The target is a metallo-hydrolase with the metallo-β-lactamase (MBL) fold. The site is made mostly of loops, with a few helical residues, and mixes aromatic, aliphatic and charged side chains.

The target sequence: MPLKIKWLGHASFLIEVSDKRIYIDPYALSEGPEPADLILITHDHYDHCDVNAINEIKKLRTHILGSEGVAKKISDTGILRPGDVTDFNGIKIKAVPSYNIGKHFHPRGSGIGFVIEAEGKRVYHAGDTDLIPEMKELEGITVALLPVGGTYTMNADEAVEAVKVIKPEIAVPMHYGSIVGSRADANRFKVRAERETETRIEILENRSLEI

The starting design, a helical minibinder of 73 residues: NERLRRLRRELQEAFYEFKEATSPVRGGYSEREIERAFERYARLLEELAREDPRLRRMARFELKYLYRFWENR

Nothing here is measured: every structure and every effect on binding is a computed prediction. Each trial mutates the best binder so far, called the reference, and is compared with it.

## Trial 1: Positions 16 and 22

In the binder's first helix, Tyr16 rests against target Phe105 and Tyr152, while Thr22 only grazes the target. Does mutating Tyr16 to Trp and Thr22 to Asp strengthen binding?

No, predicted binding stays about the same, and the reference stands. Trp16 adds target His45 and His106, Asp22 finds no steady partner, and the binder sits differently. Extra contact need not mean improvement.

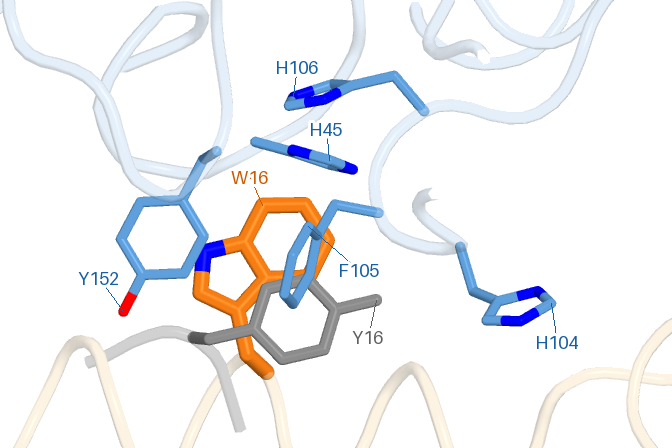
Tyr16 to Trp, with the old side chain gray, the new one orange, and target residues, including Phe105 and Tyr152, blue. Throughout, dashed lines are the polar contacts of just the one model drawn; a bond that most other predictions lack is treated as absent in the text.

## Trial 2: Position 65

Tyr65, in the binder's third helix, lies against target Tyr27, Ala28 and Tyr46 and hydrogen-bonds to Asp50. Is binding enhanced by Tyr65 to His?

Yes, predicted binding is enhanced, and this becomes the reference. His65 keeps only target Ala28, while hydrogen bonds appear from binder Glu62 and Arg68 to target Ser178 and Asn52, respectively. The smaller ring may let the helix settle better.

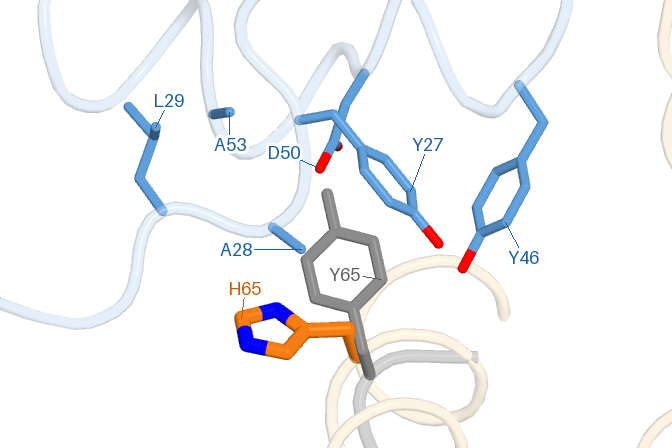
Tyr65 to His, near target Tyr27, Ala28, Tyr46 and Asp50.

## Trial 3: Positions 11 and 23

Binder Leu11, in the first helix, touches target Ile179, and Ser23, in the following loop, hydrogen-bonds to target Asp44. If the binder carried Leu11 to Thr and Ser23 to Phe, would binding get stronger?

No, it is predicted to weaken greatly. Thr11 hardly reaches Ile179, and Phe23 leans on target Asp44 and His45 without the hydrogen bond. Either the lost hydrophobic cover or the lost hydroxyl could be responsible.

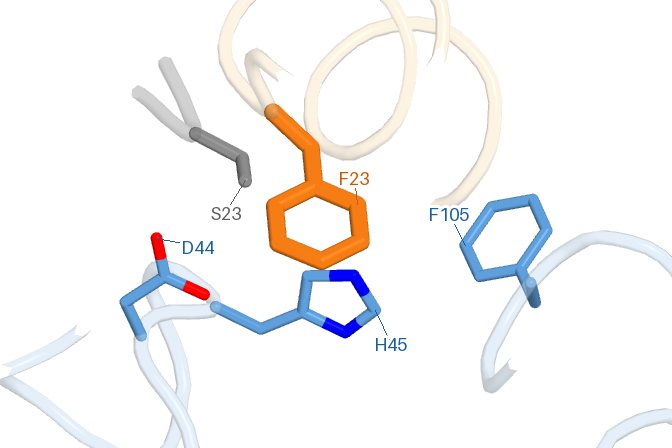
Ser23 to Phe, with target Asp44, His45 and Phe105.

## Trial 4: Positions 25 and 61

The binder's loop residue Val25 touches target Asp44 and Gly69, and its third-helix Phe61 touches target Ala28. Does combining Val25 to Ser with Phe61 to His weaken or strengthen the association?

It strengthens the modelled association, and both mutations are kept. Ser25 hydrogen-bonds to Asp44 through both backbone and side chain, while His61 merely brushes Ala28. A hydroxyl plausibly suits the carboxylate better than valine does, though neither mutation is tested alone.

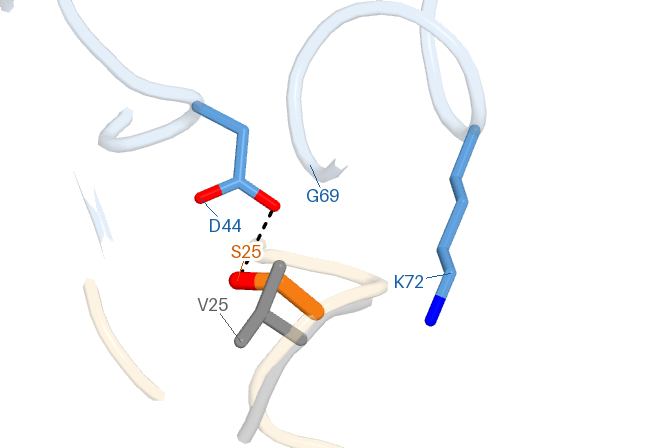
Val25 to Ser, beside target Asp44, Gly69 and Lys72.

## Trial 5: Position 19

Lys19, in the binder's first helix, lies against target His45 and forms a salt bridge with Asp47. Does Lys19 to Trp strengthen binding?

No, predicted binding gets much weaker. Trp19 touches target His45, Asp47, His106 and Tyr152, but the salt bridge is gone, as is binder Glu20's hydrogen bond to His45. A bulky neutral ring apparently cannot replace the charge pair.

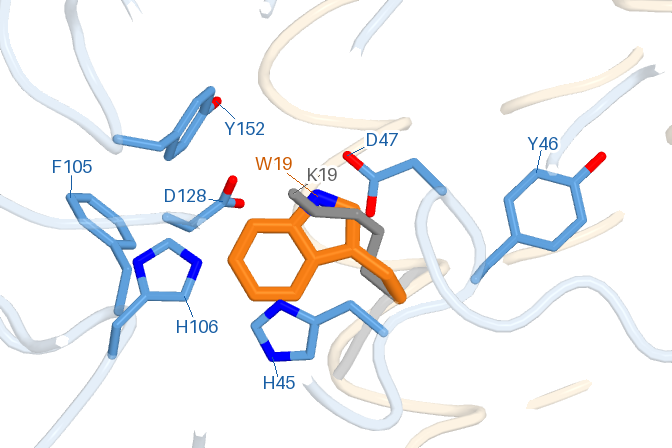
Lys19 to Trp, among target His45, Asp47, His106 and Tyr152.

## Trial 6: Positions 25 and 58

Binder Ser25 bonds to target Asp44, and third-helix Met58 covers target Ser178 and Ile179. Is binding enhanced by Ser25 to Gly with Met58 to Leu?

No, computed binding is diminished. Gly25 scarcely meets Asp44, and Leu58 keeps only Ser178. The cost may lie in the missing hydrogen bonds, leucine's shorter reach, or both.

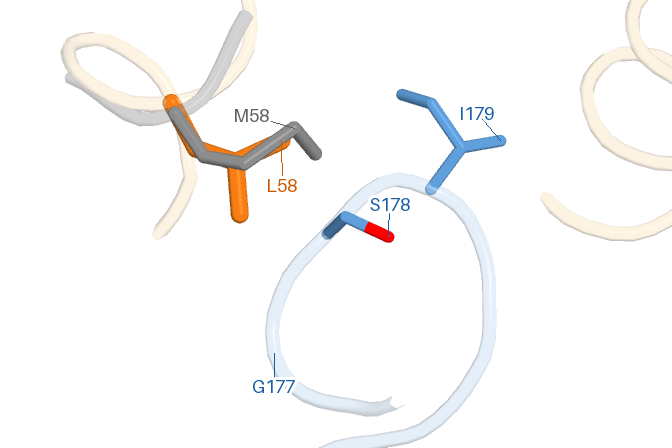
Met58 to Leu, near target Gly177, Ser178 and Ile179.

## Trial 7: Position 16

Binder Tyr16 still sits against target Phe105 and Tyr152. If the binder carried Tyr16 to Gln, would binding get stronger?

No, it is expected to stay about the same, so tyrosine remains. Gln16 touches the same target rings, which suggests that this position does not need an aromatic side chain.

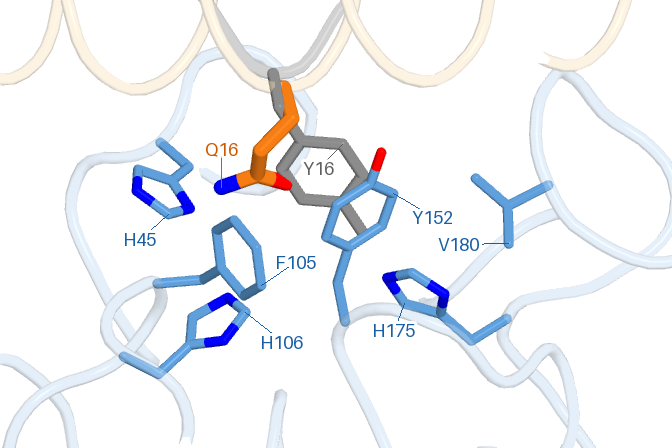
Tyr16 to Gln, with target Phe105, Tyr152 and their neighbours.

## Trial 8: Positions 16 and 22

Besides Tyr16 on those rings, the binder has Thr22 skimming target Tyr46 and Lys73. Does Tyr16 to Ile with Thr22 to Ile weaken or strengthen the association?

It sharply weakens the predicted association. Ile16 retains both rings and Ile22 meets Tyr46, but binder Phe15 loses target Tyr46 and binder Ser23 loses contacts with target Asp44. Both positions tolerate other substitutions, so perhaps the bulk of a branched isoleucine displaces its neighbours.

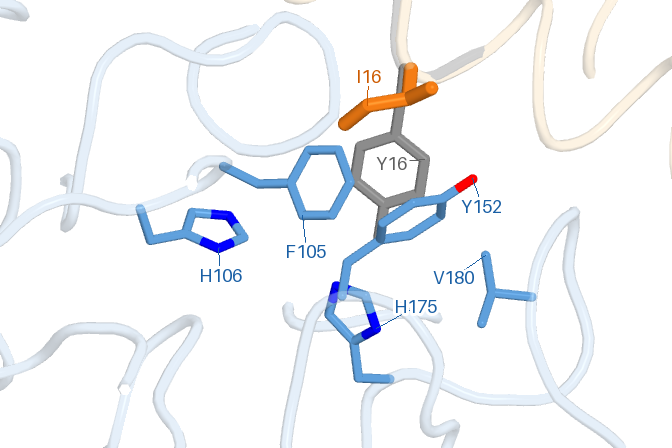
Tyr16 to Ile, near target Phe105, Tyr152 and Val180.

## Trial 9: Positions 20 and 67

The binder's first-helix Glu20 hydrogen-bonds to target His45, whereas its third-helix Tyr67 has no lasting target contact. Does mutating Glu20 to Ala and Tyr67 to Leu strengthen binding?

No, modelled binding stays about the same, and neither is kept. Ala20 just grazes target Phe105, and Leu67 also lacks a partner. The hydrogen bond seems dispensable, or small gains elsewhere offset its loss.

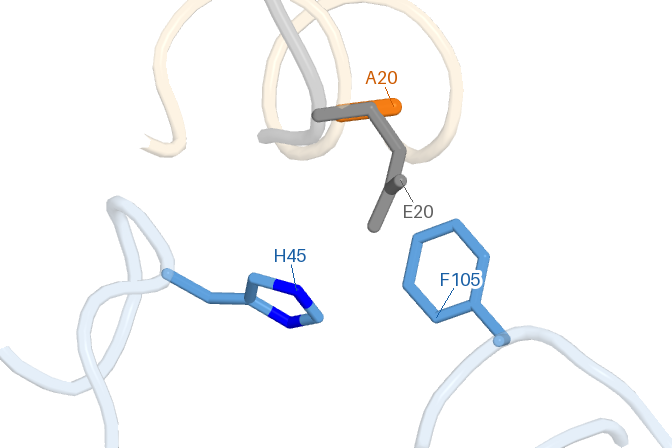
Glu20 to Ala, beside target His45 and Phe105.

## Trial 10: Positions 26 and 62

In the binder's loop, Arg26 bonds to the backbone of target Phe105 and touches Pro107. In its third helix, Glu62 hydrogen-bonds to target Tyr27 and Tyr46. Is binding enhanced by Arg26 to Gln with Glu62 to Leu?

Yes, it is enhanced in the prediction, and both enter the reference. Gln26 keeps the backbone bond and adds one to target His45, while Leu62 nestles against target Tyr27 and Ile179. The shorter amide may fit better, and leucine may avoid burying a charge, but their shares cannot be separated.

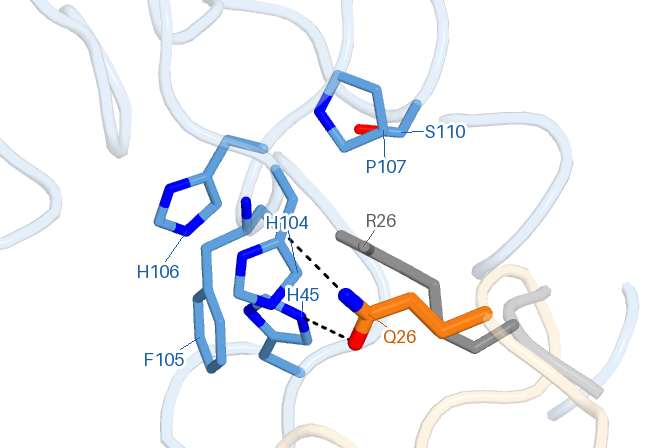
Arg26 to Gln, near target His45, Phe105 and Pro107.

## Trial 11: Positions 41 and 64

Tyr41, in the binder's second helix, lightly touches target Tyr27, Tyr46 and Ile179, and binder Lys64, in the third, forms a salt bridge with target Glu31. With Tyr41 to Glu and Lys64 to Ile, would binding get stronger?

No, it is predicted to weaken instead. Glu41 hydrogen-bonds to Tyr46, but Ile64 makes no steady contact. The new bond probably fails to repay a lost salt bridge or a charge placed near hydrophobic groups.

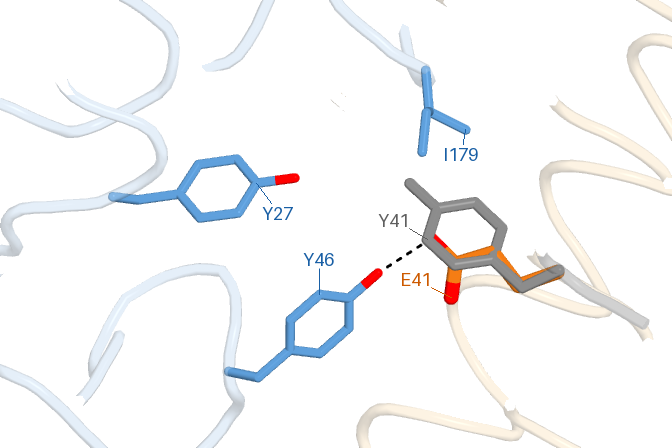
Tyr41 to Glu, with target Tyr27, Tyr46 and Ile179.

## Trial 12: Positions 12 and 41

The binder's first-helix Gln12 lies against target Ile179 and Val180 and bonds to the Ile179 backbone, while binder Tyr41 makes only glancing contact. Does Gln12 to Ile with Tyr41 to Phe weaken or strengthen the association?

It greatly weakens the computed association. The variant cannot be placed reliably on the target, so its contacts offer no explanation. Isoleucine's inability to make that hydrogen bond is one suspect, but the missing tyrosine hydroxyl may also matter.

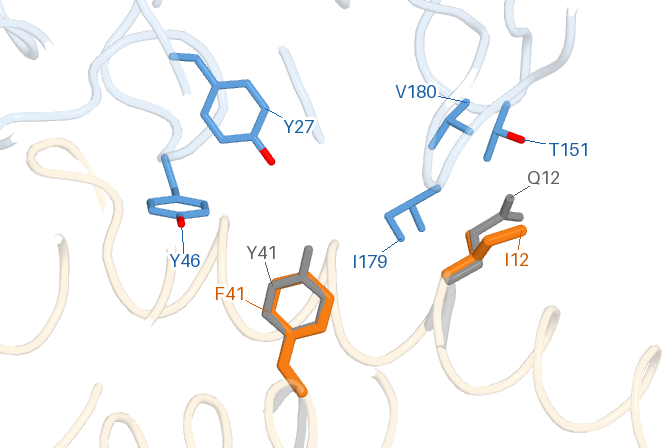
Gln12 to Ile and Tyr41 to Phe, laid onto the reference pose, near target Tyr27, Tyr46, Ile179 and Val180.

## Trial 13: Positions 65 and 69

Binder His65 touches target Ala28 and now bonds to the backbone of Leu29. A helical turn later, binder Phe69 rests on target Tyr46. Does mutating His65 to Trp and Phe69 to Glu strengthen binding?

No, predicted binding gets far weaker. Trp65 recovers the contacts of the original tyrosine, while Glu69 trades Tyr46 for a hydrogen bond to target Asn52 and sits near target Asp50. Repulsion between the acids and renewed bulk at position 65 are both plausible costs.

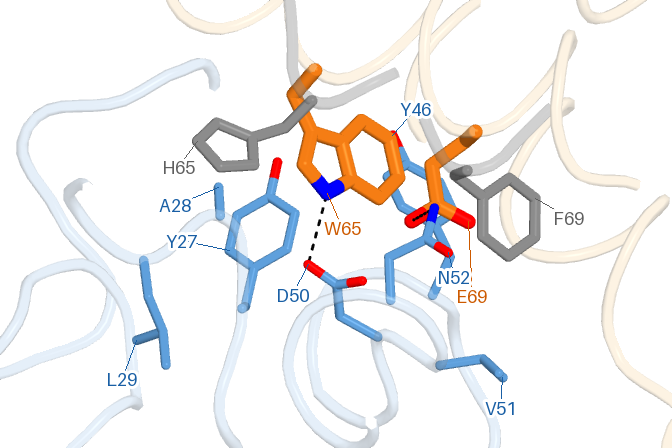
His65 to Trp and Phe69 to Glu, with target Ala28, Tyr46, Asp50 and Asn52.

## Trial 14: Positions 18 and 24

The binder's first-helix Phe18 meets target Tyr46, and its loop residue Pro24 fits against target Asp44, Lys72 and Lys73. Is binding enhanced by Phe18 to Ile with Pro24 to Ala?

No, modelled binding is greatly diminished. Ile18 has no steady target contact, while Ala24 keeps Lys72 and bonds to Asp44 through its backbone. Lost aromatic packing, a floppier loop, or both may explain this.

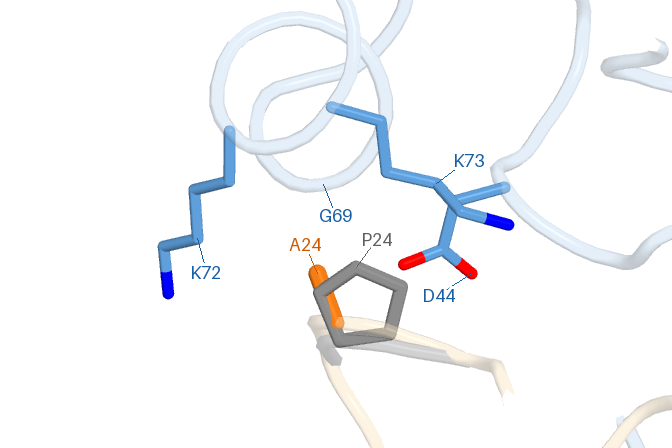
Pro24 to Ala, beside target Asp44, Lys72 and Lys73.

## Trial 15: Positions 20 and 61

Binder Glu20 now rests on target Phe105, and binder His61 touches target Ala28 and bonds to its backbone. If the binder carried Glu20 to Met and His61 to Trp, would binding get stronger?

No, it is expected to weaken severely. Met20 touches target His45 and Phe105, but Trp61 finds no steady partner, and binder His65 loses its bond to target Leu29. Since position 20 tolerates alanine in an earlier reference, the large tryptophan is the likelier cause, though unproven.

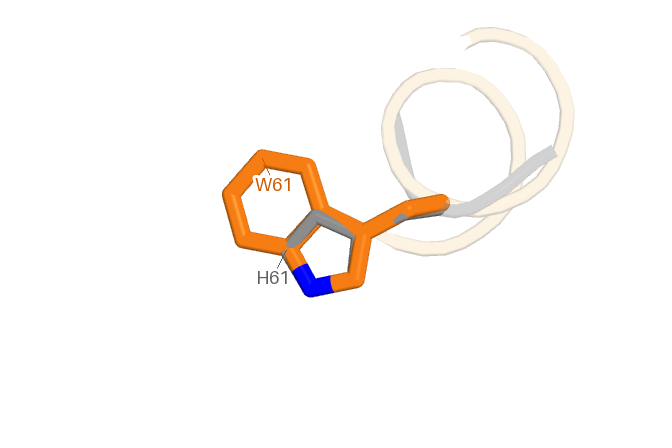
His61 to Trp, with the old binder laid onto the new pose and no target residue close enough to draw.

## What does this target want?

The best design carries Val25 to Ser, Arg26 to Gln, Phe61 to His, Glu62 to Leu and Tyr65 to His. It is predicted to bind far better than the start, with a confidently modelled interface.

Its sequence: NERLRRLRRELQEAFYEFKEATSPSQGGYSEREIERAFERYARLLEELAREDPRLRRMARHLLKHLYRFWENR

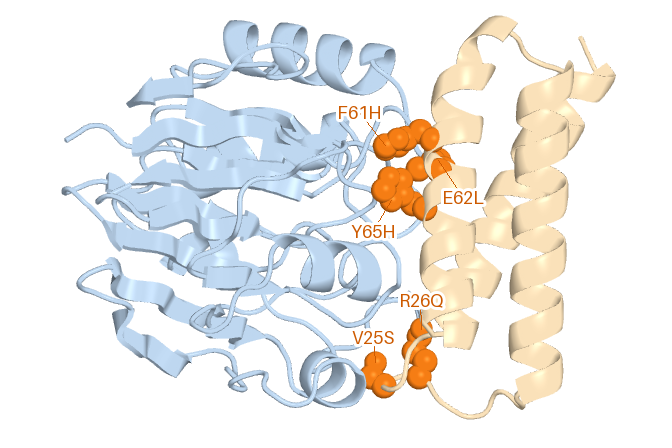
The final complex, with the target pale blue, the binder pale orange, and side chains that differ from the start as orange spheres.

Although paired mutations leave individual roles uncertain, the predictions favor a first helix with Leu11 and Gln12 against target Ile179, an aromatic Phe18 on target Tyr46, and a positive Lys19 opposite target Asp47. Binder positions 16 and 20 allow some variation. In the binder's loop, they favor Pro24 between small hydrogen-bonding serines facing target Asp44, followed by Gln26 reaching target His45.

Along the third helix, they favor Met58, histidines at 61 and 65 for the target backbone at Ala28 and Leu29, a hydrophobic Leu62, Lys64 opposite target Glu31, and Phe69 on target Tyr46. They argue against large rings at binder positions 19, 23, 61 and 65, an acid near target Asp50, and giving up a salt bridge merely to touch more surface.